Student: A helical glutamate stands out at this site, touched by all three CDR loops of the starting nanobody. It belongs to the target, the Rho-binding antiterminator from Leptolyngbyaceae.

Target sequence: MSDYTPVSCGLQDKLEAIATLHRTAKITYQSDTDGTATTESKVVDIYASNGADYCKLGNGTIIRLDKLETIHAGGEQIL

Starting nanobody: EVQLQASGGGFVQPGGSLRLSCAASGATSSLYTAGWFRQAPGKEREFVSAISRNGGHYHYYADSVKGRFTISRDNSKNTVYLQMNSLRAEDTATYYCAWSSRFRLSPDDAYWGQGTQVTVSS

The two are predicted to dock like this:
């Protein structure tokens, strides 16, 4: 937990746009249990907790923002 | 634990301006979005404006205040501001600041300040 460094303002802005526009994104991320994982879902929320930032996906997955590896939405590479 | 301190309300003539401020203290590292709601007597509390942590890129206004009100924030002071210009009688209300750990500012999930009265009357 204490190793979190906030991600760029640009990435946070893009995640907020995905959530606001209800877009589906294909996301790869570092999972705590399974190494690199891939999922495709809407981003339903972004929030701060205990000094770290997270996104919540429509399928229930929660990802700390610094664990995000790639994001594609609408044919565009966001991350 | 988050404590909010709002200020800047008052009495003003139509066409005038006021600037509201709301400072957050305490466990502020868990805060993301800040905003303003208002409630006129006999009416439900209504959304006015919100701004996400990144400041001026993502900010929102109710249609009734667009072009007249400007929201901003200073993250070094954990303070959100509402600059209210071209005030009208219908802007008369108690204004409440709200802070949330979430991007979406919901009344149910927010920390609330005490209200500050804005009265616009000739």
């Amino acid at each position: 937990m204490s190793d979190y460094t906030p991600v760029s303002c640009g990435l946070q802005d893009k995640l907020e746009a995905i959530a606001t526009l209800h877009r589906t994104a294909k996301i790869t991320y570092q999972s705590d249990t399974d190494g690199t994982a891939t999922t495709e879902s809407k981003v339903v929320d972004i929030y701060a907790s205990n000094g770290a930032d997270y996104c919540k996906l429509g399928n229930g997955t929660i990802i700390r923002l610094d664990k995000l590896e790639t994001i594609h939405a609408g044919g565009e590479q966001i991350l | 634990e988050v404590q909010l301190q709002a200020s800047g309300g008052g009495f003003v003539q139509p066409g005038g301006s006021l600037r509201l401020s709301c400072a957050a203290s305490g466990a502020t590292s868990s805060l993301y979005t800040a905003g303003w709601f208002r409630q006129a007597p006999g009416k439900e509390r209504e959304f006015v404006s919100a701004i996400s942590r990144n400041g001026g890129h993502y900010h929102y206004y109710a249609d009734s205040v667009k072009g007249r009100f400007t929201i901003s924030r200073d993250n070094s002071k954990n303070t959100v501001y509402l600059q209210m210009n071209s005030l009208r009688a219908e802007d008369t209300a108690t204004y409440y600041c709200a802070w949330s750990s979430r991007f979406r500012l919901s009344p149910d999930d927010a920390y609330w300040g005490q209200g500050t009265q804005v009265t616009v009357s000739s």

Tutor: That is target E16, numbering each chain sequentially, without an antibody scheme. Every structure here, and every gain, loss or tie, is computed rather than measured. The binder's Y32, S52, Y58 and F103 surround E16. CDR2 lies against the helix, CDR3 pairs with the target strand running from V44 to S49, and CDR1 reaches the target loop at N50 and G51.

Student: Tell me if S29F+N54R compromises binding.

Tutor: Yes, predicted binding is severely compromised. Binder S29 only grazes target A48 and G51, while N54 rests against target C9 and hydrogen-bonds to D13. With both enlarged, the nanobody has no reliable placement. Crowding is plausible, but this round cannot separate the substitutions. The starting design stays.

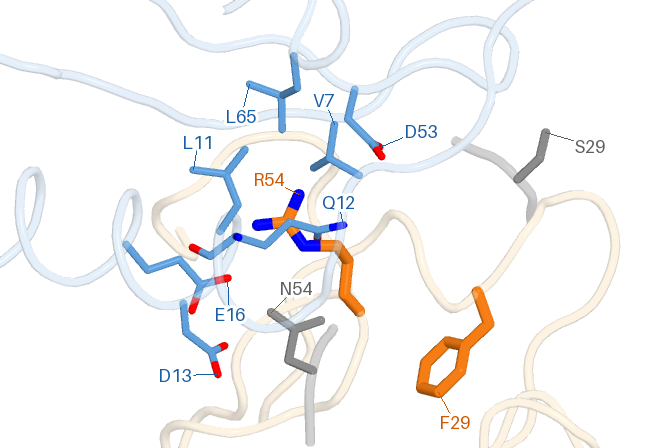
S29F+N54R overlaid on the earlier pose, with old side chains gray, new ones orange and target residues, including Q12, D13 and E16, blue. Each close-up shows one of several predicted models, with close polar atoms joined by dashes; the description keeps to bonds found in a majority of the models.

Student: How would binding shift if the binder took on S30R+Y32F?

Tutor: It is expected to weaken greatly, so neither is kept. Binder S30 hydrogen-bonds to the target's N50 backbone, and Y32 to target Q12 and E16. Phenylalanine lacks tyrosine's hydroxyl and arginine needs more room than serine, so either could explain why no dependable complex emerges.

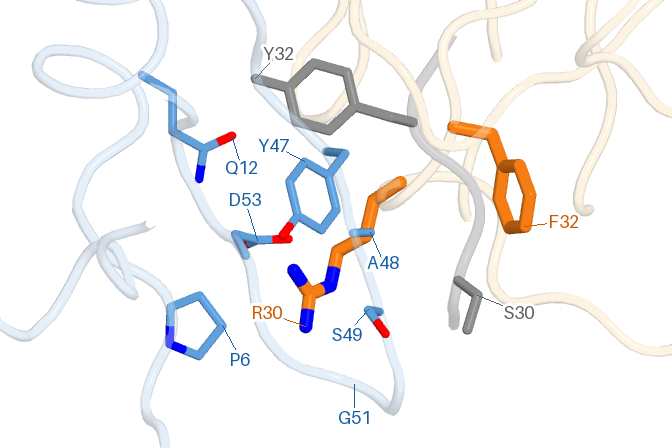
S30R+Y32F overlaid on the earlier pose, near target Q12, Y47, A48 and G51.

Student: What does S29G do to affinity?

Tutor: It leaves predicted affinity about the same. Glycine skims target A48 and G51 just as serine does, suggesting that the serine side chain contributes little. The running best keeps S29.

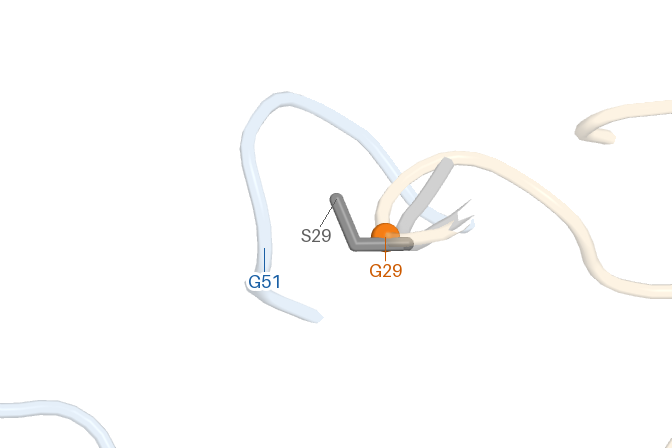
S29G beside target G51.

Student: What's the verdict on R53K?

Tutor: Favourable: modelled binding improves, and this becomes the running best. Lysine preserves arginine's salt bridge to target D53 and also packs against it. Elsewhere, binder S29 gains a backbone hydrogen bond with target G51, and binder Y32 settles against target A48 and D53. The slimmer cation may let CDR1 sit closer.

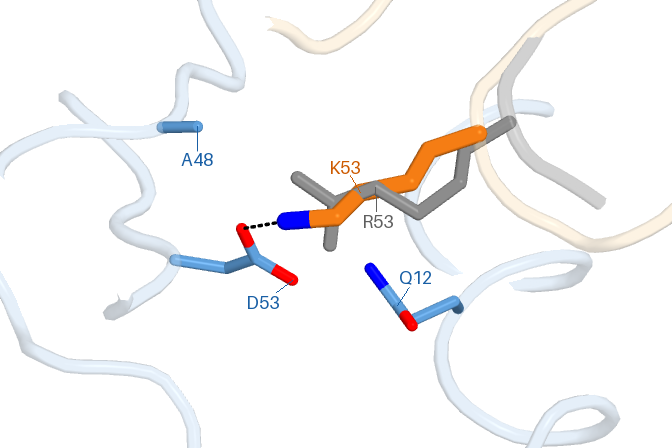
R53K with target Q12, A48 and D53.

Student: What is the net effect of K53R+N54R on the running best?

Tutor: A large loss in predicted binding, so K53 and N54 stay. Their contacts with target D53 and C9 give way to an uncertain pose. Since restoring R53 makes this simply the starting design with N54R, arginine at 54 is enough to unsettle the complex, perhaps by crowding the helix.

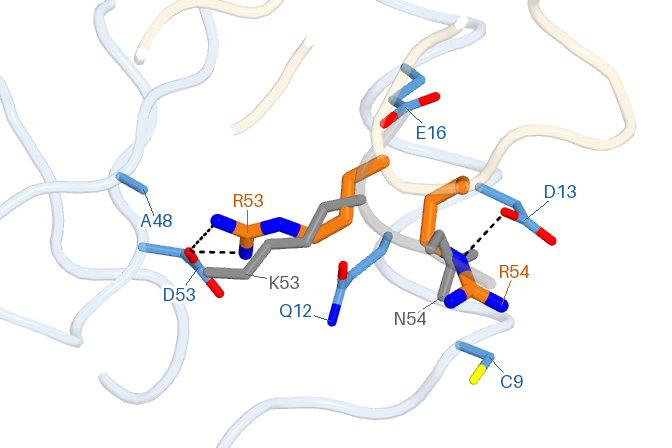
K53R+N54R with target C9, Q12, D13 and D53.

Student: Tell me if N54L compromises binding.

Tutor: Yes, heavily in the prediction, and it is dropped. Asparagine lies against target C9, whereas the leucine variant has no trustworthy placement. Leucine is close in size but cannot hydrogen-bond through its side chain. Taken with arginine, this suggests a spot that needs something both compact and polar.

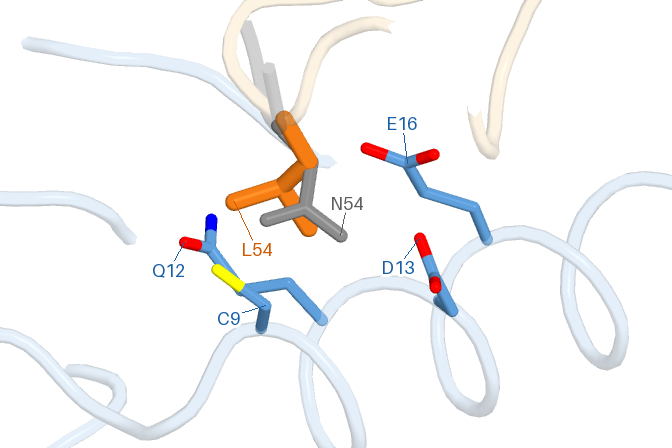
N54L overlaid on the earlier pose, near target C9, Q12 and D13.

Student: How would binding shift with F103Y?

Tutor: It is predicted to fall sharply, so F103 stays. The binder's phenylalanine presses against target E16 and I46, and its backbone pairs with that of I46. Tyrosine adds only a hydroxyl, yet leaves the docking unresolved. That group may find neither room nor a hydrogen-bond partner.

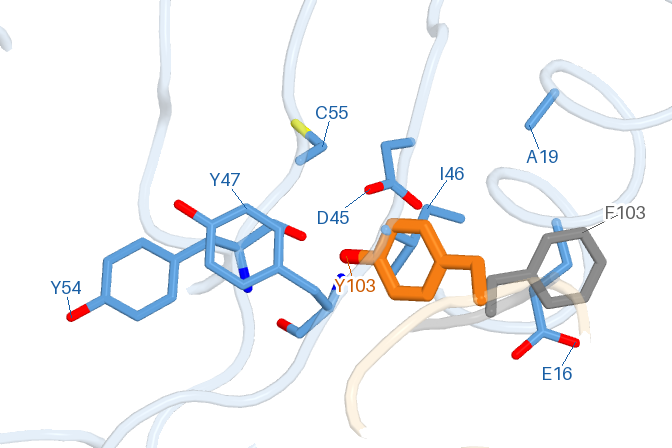
F103Y overlaid on the earlier pose, near target E16, A19 and I46.

Student: What does Y32Q+R104G do to affinity?

Tutor: It greatly reduces computed affinity, and both are discarded. Besides its hydrogen bonds, binder Y32 lies against target E16, I46, Y47, A48 and D53, while binder R104 bonds to the target's A19 backbone. No convincing pose remains. Losing the broad ring or loosening CDR3 with glycine could each be responsible.

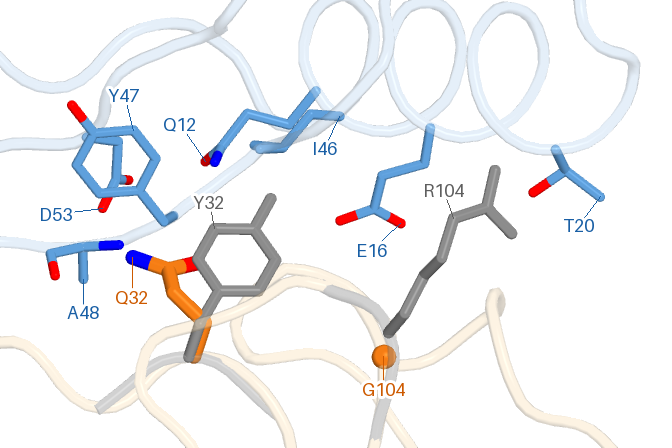
Y32Q+R104G overlaid on the earlier pose, near target Q12, E16, T20 and Y47.

Student: What's the verdict on Y58F?

Tutor: Neutral, with predicted binding about unchanged. In the running best, Y58 leans on target E16; phenylalanine also reaches D13 and A17 along the helix. The wider contact brings no clear benefit, and the hydroxyl appears dispensable. Y58 is retained.

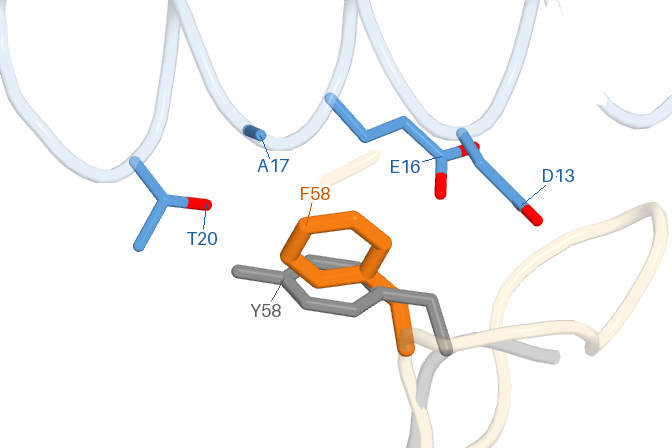
Y58F with target D13, E16, A17 and T20.

Student: What is the net effect of S101R?

Tutor: A large computed loss of binding, so serine stays. Binder S101 pairs with target A48 backbone to backbone, and the arginine variant cannot be placed with any certainty. A main-chain bond does not itself explain a side-chain preference, though a long side chain might obstruct the close approach it requires.

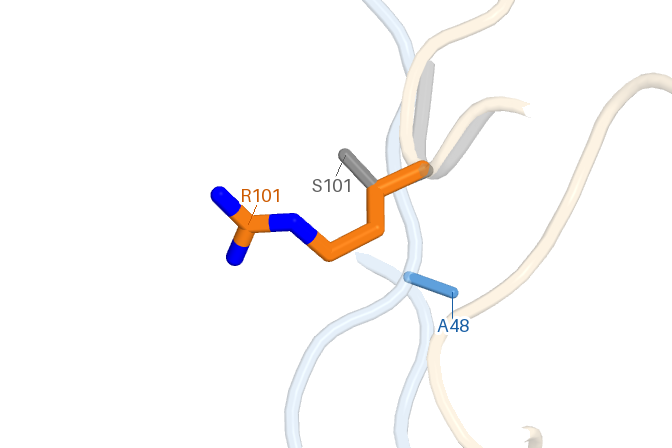
S101R overlaid on the earlier pose, beside target A48.

Student: Tell me if F103H compromises binding.

Tutor: Yes, modelled binding is far weaker, and F103 remains. Phenylalanine's fit against target E16 and I46 gives way to no clear arrangement. Histidine is smaller and tyrosine larger, but both add polarity, so I infer that this patch prefers a nonpolar ring.

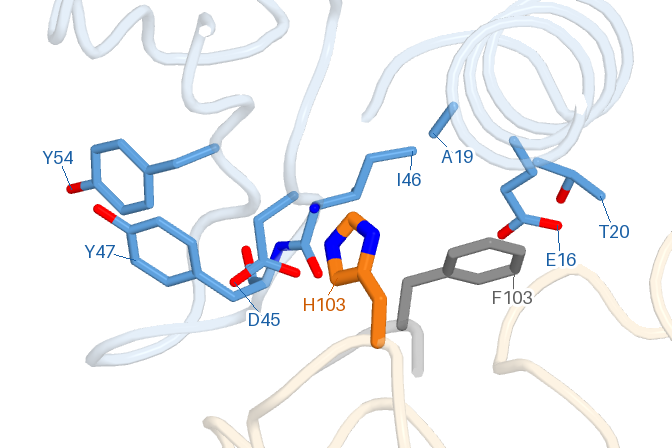
F103H overlaid on the earlier pose, near target E16, A19 and I46.

Student: How would binding shift if the binder took on S52Y?

Tutor: It is expected to weaken drastically, so S52 stays. This small binder residue hydrogen-bonds to target E16. Tyrosine carries its hydroxyl much farther out on a bulky ring, which probably cannot fit, and the variant finds no credible pose.

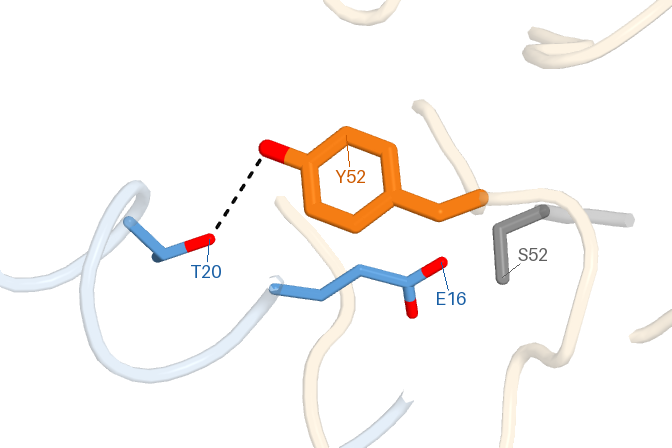
S52Y with target E16 and T20.

Student: What does S101E do to affinity?

Tutor: It reduces predicted affinity and is not kept. The backbone bond to target A48 survives, so the contacts don't explain the loss. With long side chains of either charge faring worse than serine, size may be what matters.

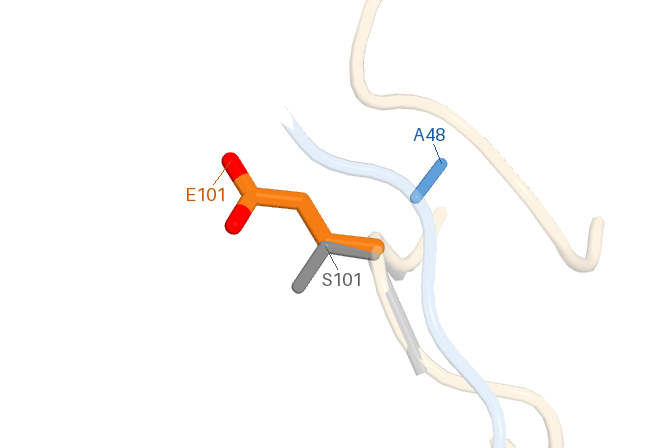
S101E beside target A48.

Student: What's the verdict on Y58A?

Tutor: Neutral: computed binding hardly moves. Tyrosine rests on target E16, which alanine scarcely reaches. Even the ring seems optional, a reminder that a visible contact need not contribute much. The running best still keeps Y58.

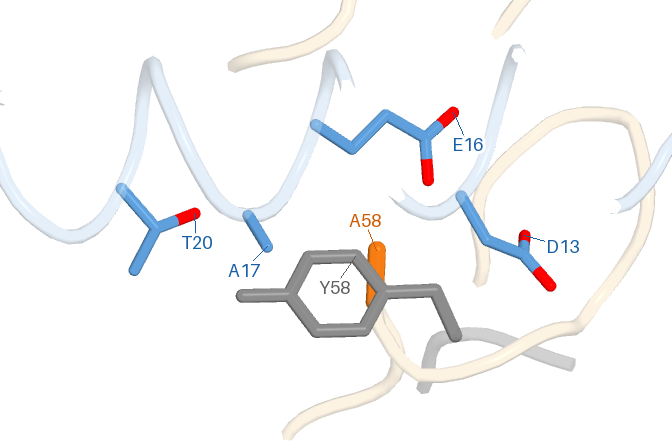
Y58A with target D13, E16, A17 and T20.

Student: What is the net effect of S29R+R104H?

Tutor: A gain in predicted binding, and both are carried forward. Binder R29 keeps serine's backbone bond with target G51, lies along N50 and G51, and bonds to the N50 backbone. Binder H104 keeps arginine's bond to the target's A19 backbone, adds one to the V44 backbone, and meets D45 through packing and its own backbone. Nearby, binder R102 gains contact with target Y47, and the F103 backbone bonds to target D45. Both loops seem better seated, so neither substitution can claim the credit alone.

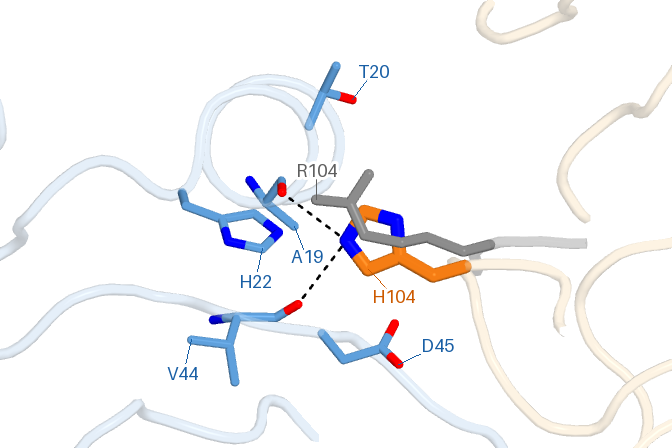
R104H with target A19, T20, H22, V44 and D45.

Student: Tell me if R102H compromises binding.

Tutor: No, modelled binding is about the same, and R102 stays. Histidine still packs against target D45 and Y47, with a hydrogen bond replacing the salt bridge to D45. Binder F103 and H104 lose their backbone bonds to D45, and H104 its bond to target V44, at no evident cost. A full positive charge seems unnecessary here.

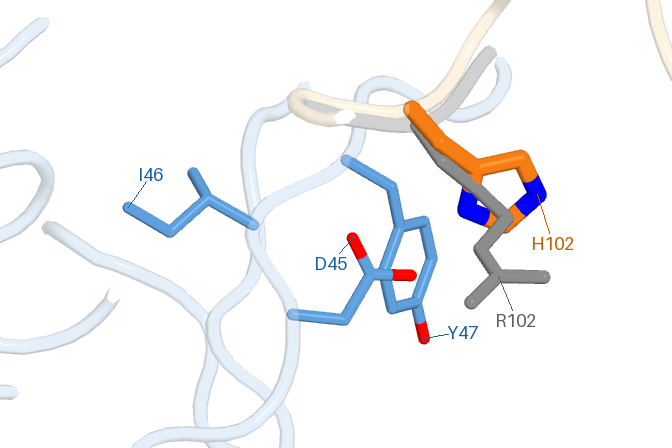
R102H with target D45, I46 and Y47.

Student: How would binding shift with S52T?

Tutor: It is predicted to weaken, so serine is kept. Threonine preserves the hydrogen bond to target E16 and adds packing there. However, binder N54 loses its bond to the target's C9 backbone, and H104 loses bonds to target V44 and D45. The extra methyl may nudge the binder out of position, consistent with tyrosine faring badly here.

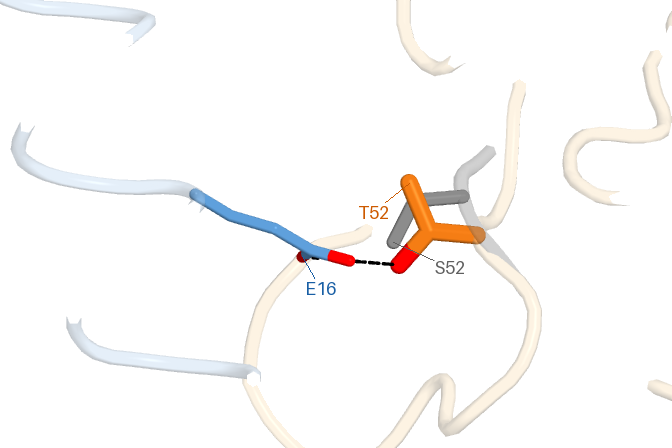
S52T beside target E16.

Student: What does R102M do to affinity?

Tutor: It lowers expected affinity steeply and is set aside. Arginine lies against target D45 and Y47 and forms a salt bridge with D45; methionine leaves the binding mode in doubt. Since histidine is tolerated, the missing feature is probably a polar partner for D45.

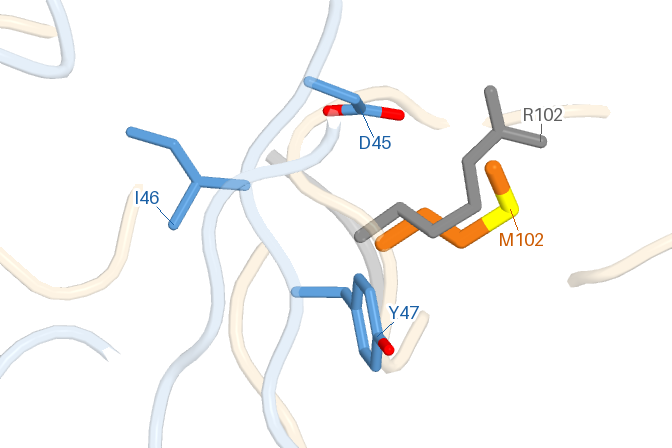
R102M overlaid on the earlier pose, near target D45, I46 and Y47.

Student: What's the verdict on S30D?

Tutor: Favourable: predicted binding improves, giving a new running best. Aspartate keeps serine's hydrogen bond to the target's N50 backbone, adds one to the G51 backbone, and nestles against A48 and S49. A carboxylate suits the backbone NH groups of a loop. That apparently outweighs binder R29 losing its bonds to the N50 and G51 backbones, and Y32 losing contact with target A48.

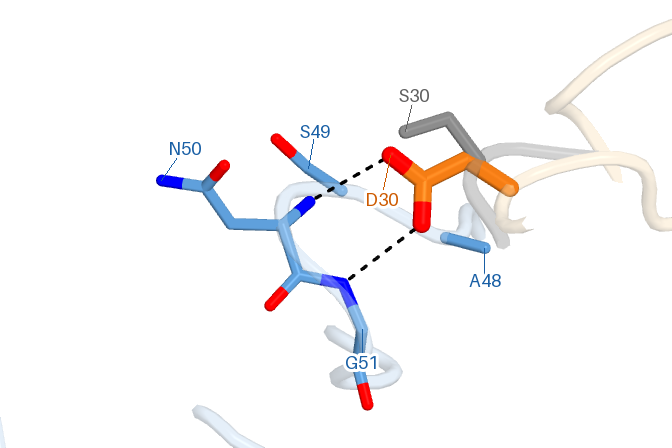
S30D with target A48, S49, N50 and G51.

Student: Which design comes out best overall?

Tutor: The one carrying S29R+S30D+R53K+R104H. Its predicted binding is far better than the starting design's, and its interface is modelled with confidence.

Final nanobody: EVQLQASGGGFVQPGGSLRLSCAASGATRDLYTAGWFRQAPGKEREFVSAISKNGGHYHYYADSVKGRFTISRDNSKNTVYLQMNSLRAEDTATYYCAWSSRFHLSPDDAYWGQGTQVTVSS

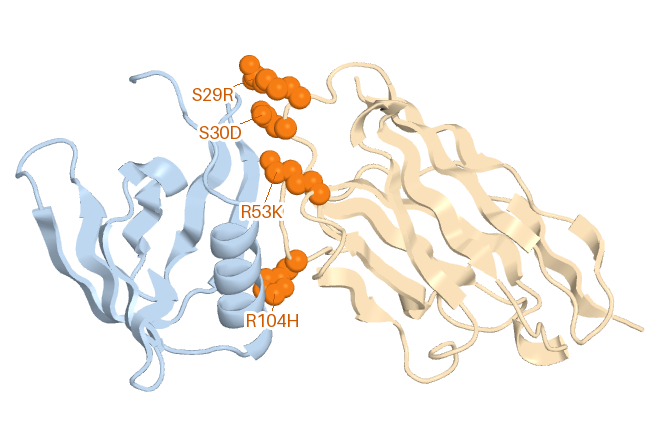
The whole final complex, with the target pale blue, the binder pale orange and side chains that differ from the start as orange spheres.

Student: So what does this target want from a binder?

Tutor: Around target E16, the predictions favour a close fit: a small serine at binder position 52, a compact polar asparagine at 54 and a nonpolar phenylalanine at 103. Binder Y32 bridges the helix and strand and looks worth keeping, although it is never changed alone.

Along the target strand, they favour backbone pairing through binder S101 and F103, with arginine or histidine at 102 as a polar partner for target D45. Lysine at binder position 53 suits target D53, and aspartate at 30 suits the backbone of the target's N50 and G51. Binder R29 and H104 are supported as a pair, while position 58 tolerates even alanine.

They argue against extra bulk at 52, long side chains at 101, arginine or leucine at 54, methionine at 102 and polar rings at 103. Although the site is acidic, added positive charge is no general remedy: size and hydrogen-bond geometry appear to matter more.